Researcher: An exposed phenylalanine stands out from a helix of our target, a plasmid stabilization protein from Alphaproteobacteria, or possibly one domain of it.

The target sequence is: MRTVVWRPQASSDFFQHIAYIAAENPHAAQRLASKLLLATKSLAVFPGKGRPGALPATRELTTTPPFIIVYEILPEEIGILRIWHAAQSRQEDA

The starting minibinder is: DALRAFLLRELKKVKRVIKILFAAAIAIVTGEDVDVDDDDDDDDEEEEEIEAFFEGLDEENAPLKSLYLELKARMEAIKAALQ

Predicted complex (target, then binder):
Amino acid sequence: MRTVVWRPQASSDFFQHIAYIAAENPHAAQRLASKLLLATKSLAVFPGKGRPGALPATRELTTTPPFIIVYEILPEEIGILRIWHAAQSRQEDA
Amino acid sequence: DALRAFLLRELKKVKRVIKILFAAAIAIVTGEDVDVDDDDDDDDEEEEEIEAFFEGLDEENAPLKSLYLELKARMEAIKAALQ
């Protein structure tokens, strides 16, 4: 079973989303954090459940709307690359 | 007193945001769930533990440390206004 590893950018994305929501609704922020973490852990068991990503060699897990988990599948790990908010941006299209 | 009640609610909110960020940061490292109690009776020991964690972050975690420092500054401003 693969290990889930968070890249710095994904961690930054995650914390910014959590803090933004927690400013208005701390309970919602806690639930979101739990959902996102659980979703990333599921990728260790089912790495292929996401769709092919917009970026080359990536996949996107969309089970936590409006957030999208961008990840890569490596031989012994799942790399969590970004946590995007679907309404805000897909920066790499610029 | 209406102002004081408002400031106490804002302080509680900011403290809870900080606790959620701390628990989330720990959950990423450990792989465990985020578990933050609803109790607002946290003591100075909990605040010191949280501060030590964020203060100990290195350059790779600068965005998280910066976010914490911004929230801490807000918390301190509210505490000062309550004095």
């Amino acid at each position: 079973m693969r290990t889930v590893v968070w890249r710095p950018q994904a961690s930054s994305d995650f914390f910014q989303h959590i803090a933004y929501i927690a400013a208005e609704n701390p309970h919602a922020a806690q639930r979101l954090a739990s959902k996102l973490l659980l979703a990333t852990k599921s990728l260790a068991v089912f790495p292929g459940k996401g769709r092919p990503g917009a970026l080359p060699a990536t996949r996107e897990l969309t089970t936590t709307p409006p957030f999208i988990i961008v990840y890569e599948i490596l031989p012994e790990e799942i790399g969590i690359l970004r946590i995007w908010h679907a309404a805000q941006s897909r920066q790499e299209d610029a | 007193d209406a102002l004081r009640a408002f400031l106490l609610r804002e302080l509680k909110k900011v403290k809870r945001v900080i606790k959620i960020l701390f628990a989330a940061a720990i959950a990423i490292v450990t792989g465990e769930d985020v578990d933050v109690d609803d109790d607002d009776d946290d003591d100075d020991e909990e605040e010191e533990e949280i501060e030590a964690f964020f203060e100990g972050l290195d350059e790779e975690n600068a965005p998280l440390k910066s976010l914490y420092l911004e929230l801490k500054a807000r918390m301190e401003a509210i505490k000062a206004a309550l004095q």

How do they meet?

Modeller: That residue is target Phe15, covered by the binder's first and third helices. The first helix also reaches target Pro26, and the following loop runs past target His27, Gln30 and Lys41. All structures and outcomes here are computed predictions, not laboratory measurements.

Researcher: Each round mutates the best binder so far, the parent sequence. What about Arg16Tyr and Val17Ile, where the old residues touch target Pro26 and Ala22 respectively?

Modeller: The variant ranks about the same, so the parent sequence stays. Tyr16 keeps Pro26, adds packing on target His27 and hydrogen bonds to His27 and Gln30, while Ile17 stays on Ala22. Extra contacts need not bring a gain.

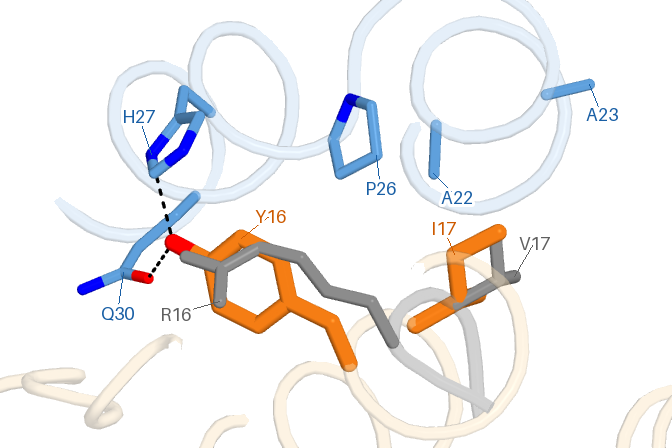
Arg16Tyr and Val17Ile near target Ala22, Pro26, His27 and Gln30, with old side chains gray, new ones orange and target residues blue. In every panel, a dashed line is a polar contact in that particular model; the description keeps to bonds found in a majority of the models.

Researcher: Arg16Tyr appears again, now with Ala24Ser. Binder Ala24 rests on target Phe14 and Phe15.

Modeller: This pair ranks higher and becomes the parent sequence. Tyr16 lies on target Pro26 and His27, Ser24 keeps both phenylalanines, and binder Ala27 reaches target Leu37, though some other first-helix contacts fade. The helix may settle differently, but neither mutation is tested alone.

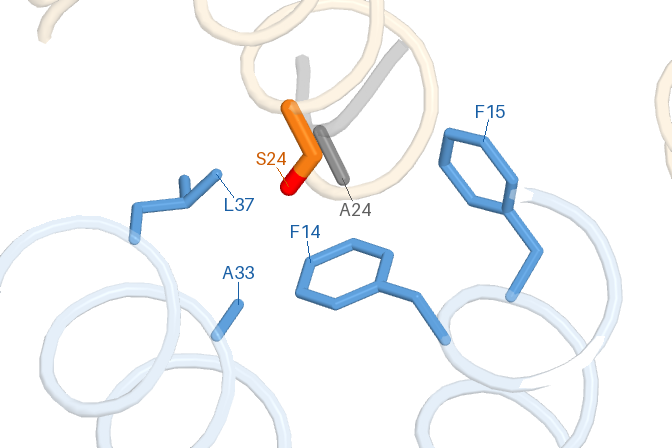
Ala24Ser beside target Phe14, Phe15, Ala33 and Leu37.

Researcher: What of Glu47Asp and Leu64Phe? Glu47 has no lasting target contact, and Leu64, in the third helix, leans on target Phe15.

Modeller: The result is inferior by the score and is dropped. Asp47 stays clear of the target, and Phe64 meets target Ser11 instead of Phe15. The ring may be too bulky for that space.

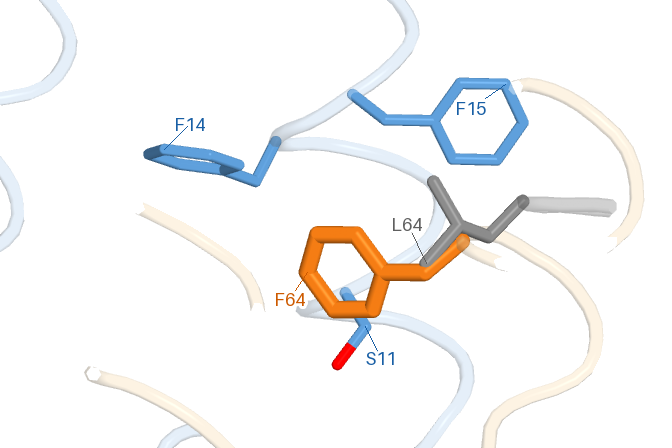
Leu64Phe near target Ser11, Phe14 and Phe15.

Researcher: Consider Ile20His, Gly31Glu and Leu67Lys. Ile20 touches target Gln30, the backbone of Gly31 hydrogen bonds to target Lys41, and Leu67 covers target Phe15 and Ala19.

Modeller: That ranks far worse, with no reliable placement on the target, and is discarded. Polar groups replacing hydrophobic packing could be responsible, as could losing glycine's backbone freedom in the loop.

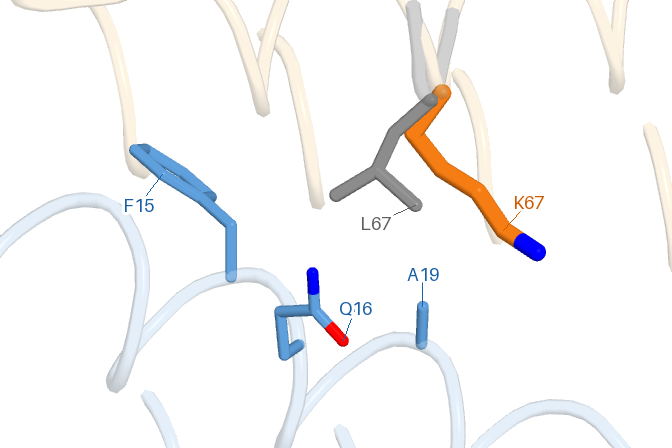
Leu67Lys, laid onto the parent sequence's pose, near target Phe15, Gln16 and Ala19.

Researcher: And Leu64Ala with Leu67Ala? Both leucines sit against target Phe15, and Leu67 also meets Ala19.

Modeller: This is expected to be a stronger binder, and both mutations carry forward. The alanines still touch Phe15, although binder Ser24 no longer does, and binder Pro63 gains target Ser11. Shorter side chains plausibly let the third helix approach more closely.

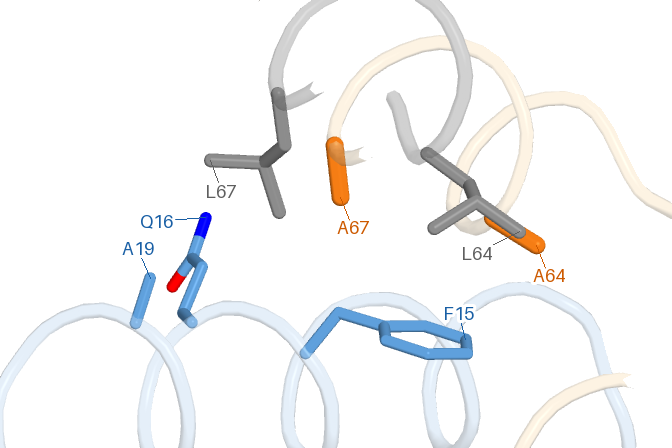
Leu64Ala and Leu67Ala beside target Phe15, Gln16 and Ala19.

Researcher: Take Tyr16Lys and Pro63Ser. Tyr16 lies over target Pro26 and His27, and Pro63 over target Ser11 and Ser12.

Modeller: The design ranks lower, leaving the parent sequence in place. Lys16 keeps Pro26 but trades packing on His27 for a hydrogen bond. Ser63 retains only Ser12, and binder Ala67 leaves target Phe15. Thinner packing at either end could explain it.

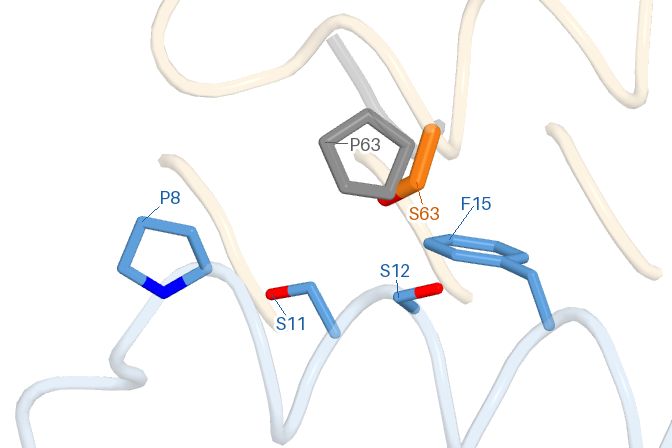
Pro63Ser near target Pro8, Ser11, Ser12 and Phe15.

Researcher: How about Ile20Ala and Glu32Asp? Ile20 now nestles against target Ala29 and Gln30, while loop residue Glu32 only grazes target Lys41.

Modeller: A much weaker binder is expected, with no dependable pose, so neither is kept. Aspartate preserves the charge at a marginal contact, which makes the lost bulk of Ile20 the likelier cause.

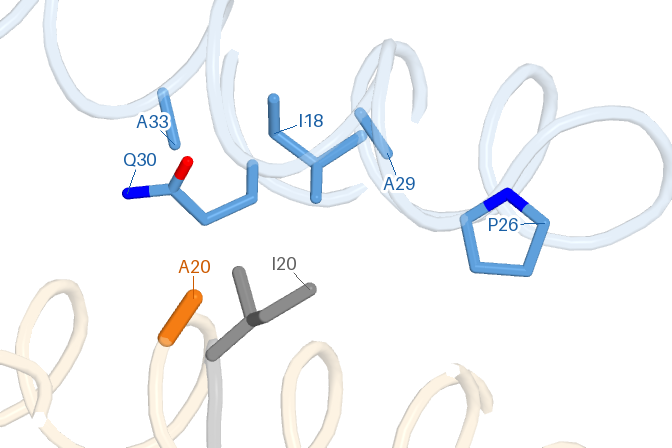
Ile20Ala among target Ile18, Pro26, Ala29, Gln30 and Ala33.

Researcher: Next come Asp33Gly, Pro63Met and Ala64Ile. Asp33 forms a salt bridge with target Lys41, Pro63 touches target Ser11 and Ser12, and Ala64 touches target Phe15.

Modeller: It ranks worse and is set aside. Gly33 hardly reaches Lys41, Met63 keeps only Ser12, and Ile64 meets Ser11 and Phe15. Binder Asp38 also loses target His27. The missing charge pair or a crowded third helix may be at fault.

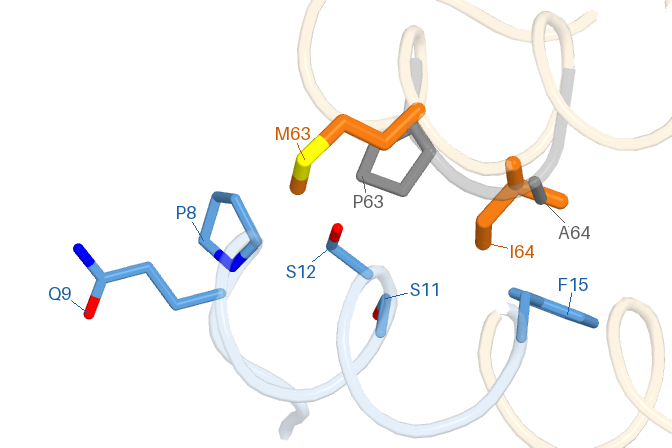
Pro63Met and Ala64Ile near target Pro8, Ser11, Ser12 and Phe15.

Researcher: What happens with Lys13Glu, Tyr16Asn and Ile28Asn? Lys13 touches target Pro26, Tyr16 covers Pro26 and His27, and Ile28 sits among target Trp6, Phe14, Phe15 and Leu37.

Modeller: The variant is far inferior by the score, has no trustworthy pose and is dropped. Burying an amide in that hydrophobic cluster is probably costly, though the charge reversal and the lost tyrosine ring may contribute.

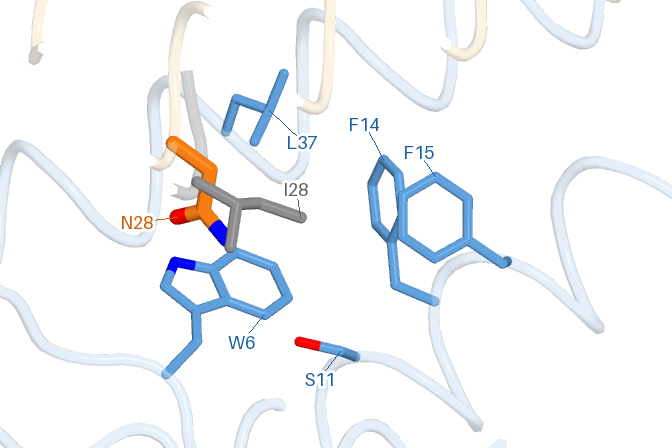
Ile28Asn, laid onto the parent sequence's pose, among target Trp6, Phe14, Phe15 and Leu37.

Researcher: Tyr16Arg and Ser24Ala restore starting residues. Going in, Tyr16 rests on target Pro26 and His27, and Ser24 on target Phe14.

Modeller: The reversal ranks far lower, so tyrosine and serine stay. Arg16 hydrogen bonds to target Gln30 but loses the packing, while Ala24 keeps Phe14. Binder Gly31 loses its bond to target Lys41, and binder Asp38 leaves His27. The mutations may together shift the first helix and unseat the loop.

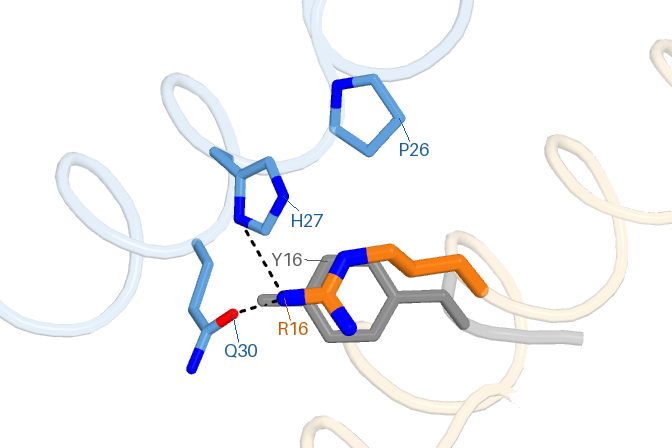
Tyr16Arg beside target Pro26, His27 and Gln30.

Researcher: And Asp38Leu with Pro63Ser? Asp38 lies against target His27 and hydrogen bonds to it, and Pro63 touches target Ser11 and Ser12.

Modeller: The ranking is essentially level, and the parent sequence stands. Leu38 turns to target Gln30, and Ser63 rests on Ser12, hydrogen bonding to its backbone. New contacts may offset the lost ones. This also suggests that Tyr16Lys mattered in the earlier round with Pro63Ser.

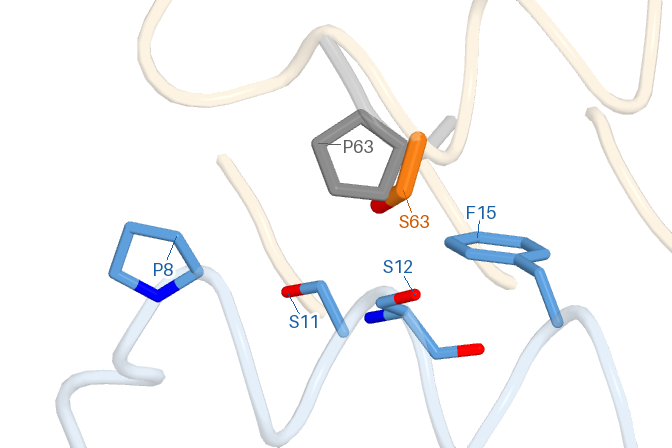
Pro63Ser beside target Pro8, Ser11, Ser12 and Phe15.

Researcher: Now Ile20Tyr, Glu60Ile and Ala67Ser. Ile20 fits against target Ala29 and Gln30, Glu60 brushes target Pro8, and Ala67 meets target Phe15.

Modeller: This ranks much worse and is rejected, with no convincing pose. Histidine, alanine and tyrosine at binder position 20 all accompany that result, hinting that the spot needs a mid-sized aliphatic side chain, though each comes with other mutations.

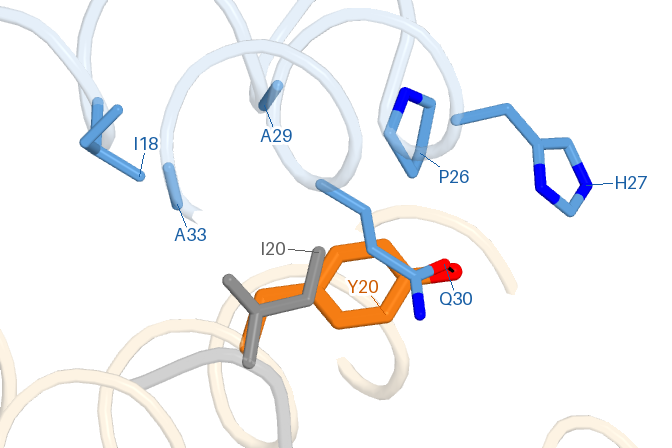
Ile20Tyr among target Ile18, Pro26, Ala29, Gln30 and Ala33.

Researcher: What about Val17Thr, Leu21Tyr and Glu60Asp? Val17 touches target Ala22 and Pro26, Leu21 touches target Phe15, and Glu60 skims target Pro8.

Modeller: The combination is superior by the score and becomes the parent sequence. Tyr21 spans target Phe15 and Ile18, and binder Ser24 regains Phe15. Thr17 keeps only Ala22, and Asp60 remains marginal. The broader ring probably covers the hydrophobic surface better, but its share cannot be separated.

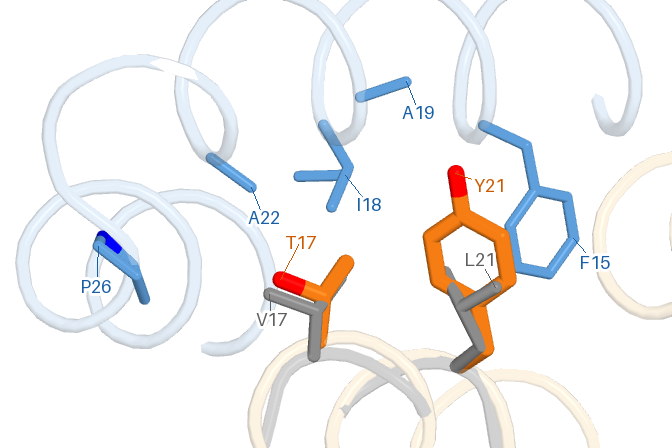
Leu21Tyr and Val17Thr near target Phe15, Ile18, Ala19, Ala22 and Pro26.

Researcher: Consider Tyr16Met and Ala67Leu. Tyr16 now contacts target Pro26, His27 and Gln30, and Ala67 contacts target Phe15.

Modeller: The prediction is for a far weaker binder, so both are dropped. Met16 keeps Pro26 and His27, Leu67 touches Phe15 and target Gln16, and binder Tyr21 hydrogen bonds to the Phe15 backbone. However, binder Pro63 loses target Ser11, the contact that arrived with the alanines. Leucine may prop the third helix away.

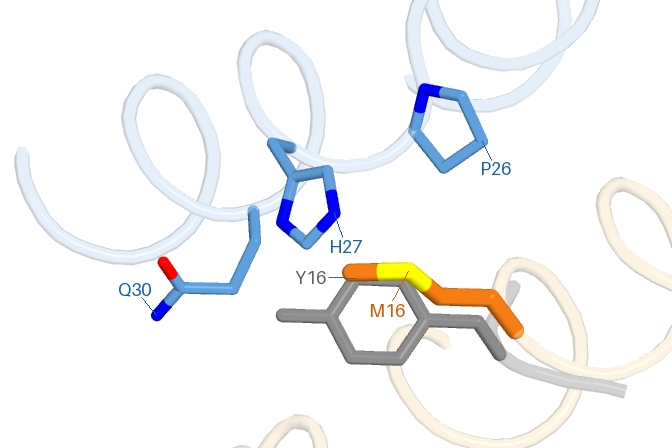
Tyr16Met beside target Pro26, His27 and Gln30.

Researcher: How do Tyr16Leu and Lys79Arg fare? Tyr16 has those same partners, and Lys79 makes no persistent target contact.

Modeller: They rank about equal to the parent sequence, which is retained. Leu16 covers target Pro26 and His27 without Gln30, and Arg79 stays off the interface. An aromatic ring therefore seems optional here, which casts more suspicion on Ala67Leu in the previous round.

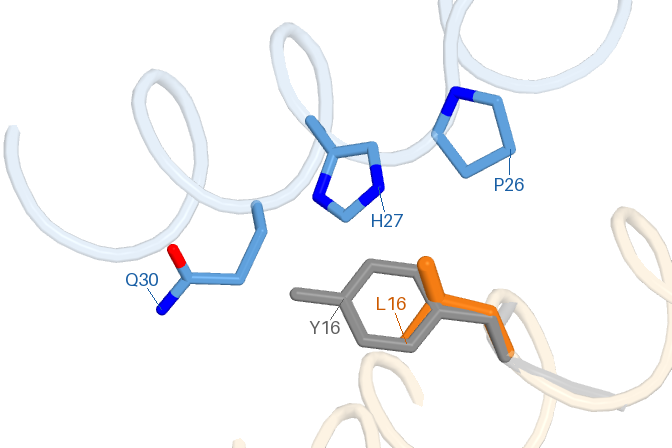
Tyr16Leu beside target Pro26, His27 and Gln30.

Researcher: And Lys13Gln, Tyr16Trp and Ile28Ala? Lys13 touches target Pro26 and hydrogen bonds to the backbone of target Ala23. Tyr16 covers Pro26, His27 and Gln30, and Ile28 meets target Trp6, Phe14 and Phe15.

Modeller: The variant ranks far lower, cannot be placed with confidence and is discarded. Alanine probably leaves a hollow among the aromatic rings, although an oversized tryptophan or the missing lysine could also matter.

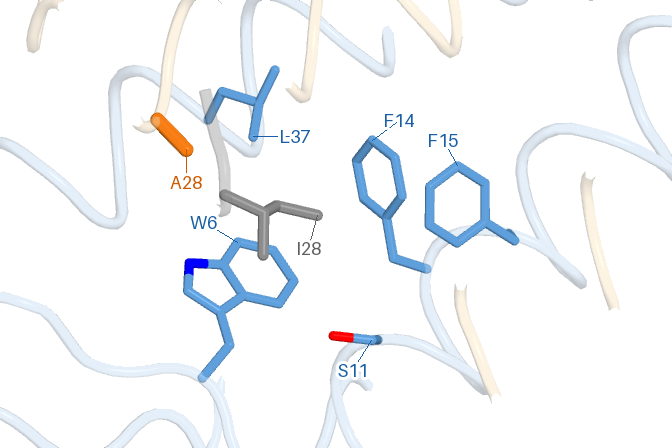
Ile28Ala, laid onto the parent sequence's pose, among target Trp6, Phe14, Phe15 and Leu37.

Researcher: Which design is best overall?

Modeller: The one carrying Arg16Tyr, Val17Thr, Leu21Tyr, Ala24Ser, Glu60Asp, Leu64Ala and Leu67Ala. It ranks far higher than the start, with a confidently predicted interface.

Its sequence is: DALRAFLLRELKKVKYTIKIYFASAIAIVTGEDVDVDDDDDDDDEEEEEIEAFFEGLDEDNAPAKSAYLELKARMEAIKAALQ

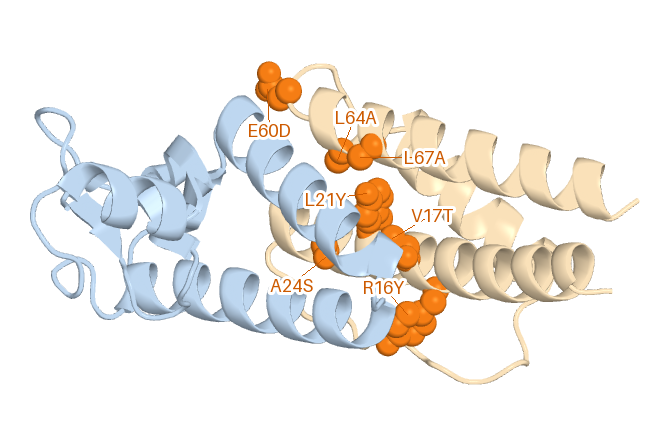
The final complex, with the target pale blue, the binder pale orange and side chains that differ from the start as orange spheres.

Researcher: So what does this target want from a binder?

Modeller: The predictions favor close packing around target Phe15, with side chains sized to each spot. In the binder, that means Ile28 filling the cluster of target Trp6, Phe14 and Phe15, Tyr21 spanning Phe15 and Ile18, and small residues alongside: Ser24, Ala64 and Ala67.

Further along, they favor binder Ile20 against target Ala29 and Gln30, and tyrosine or leucine at binder position 16 over target Pro26 and His27. Binder Gly31 and Asp33 engage target Lys41 through a backbone hydrogen bond and a salt bridge, while binder positions 38 and 63 seem more tolerant.

Because the mutations come in groups, single-position lessons remain inferences. Still, the predictions argue against shrinking Ile20 or Ile28 or making them polar, against a ring at 20, against lysine or arginine at 16, and against bulky side chains at 64 and 67.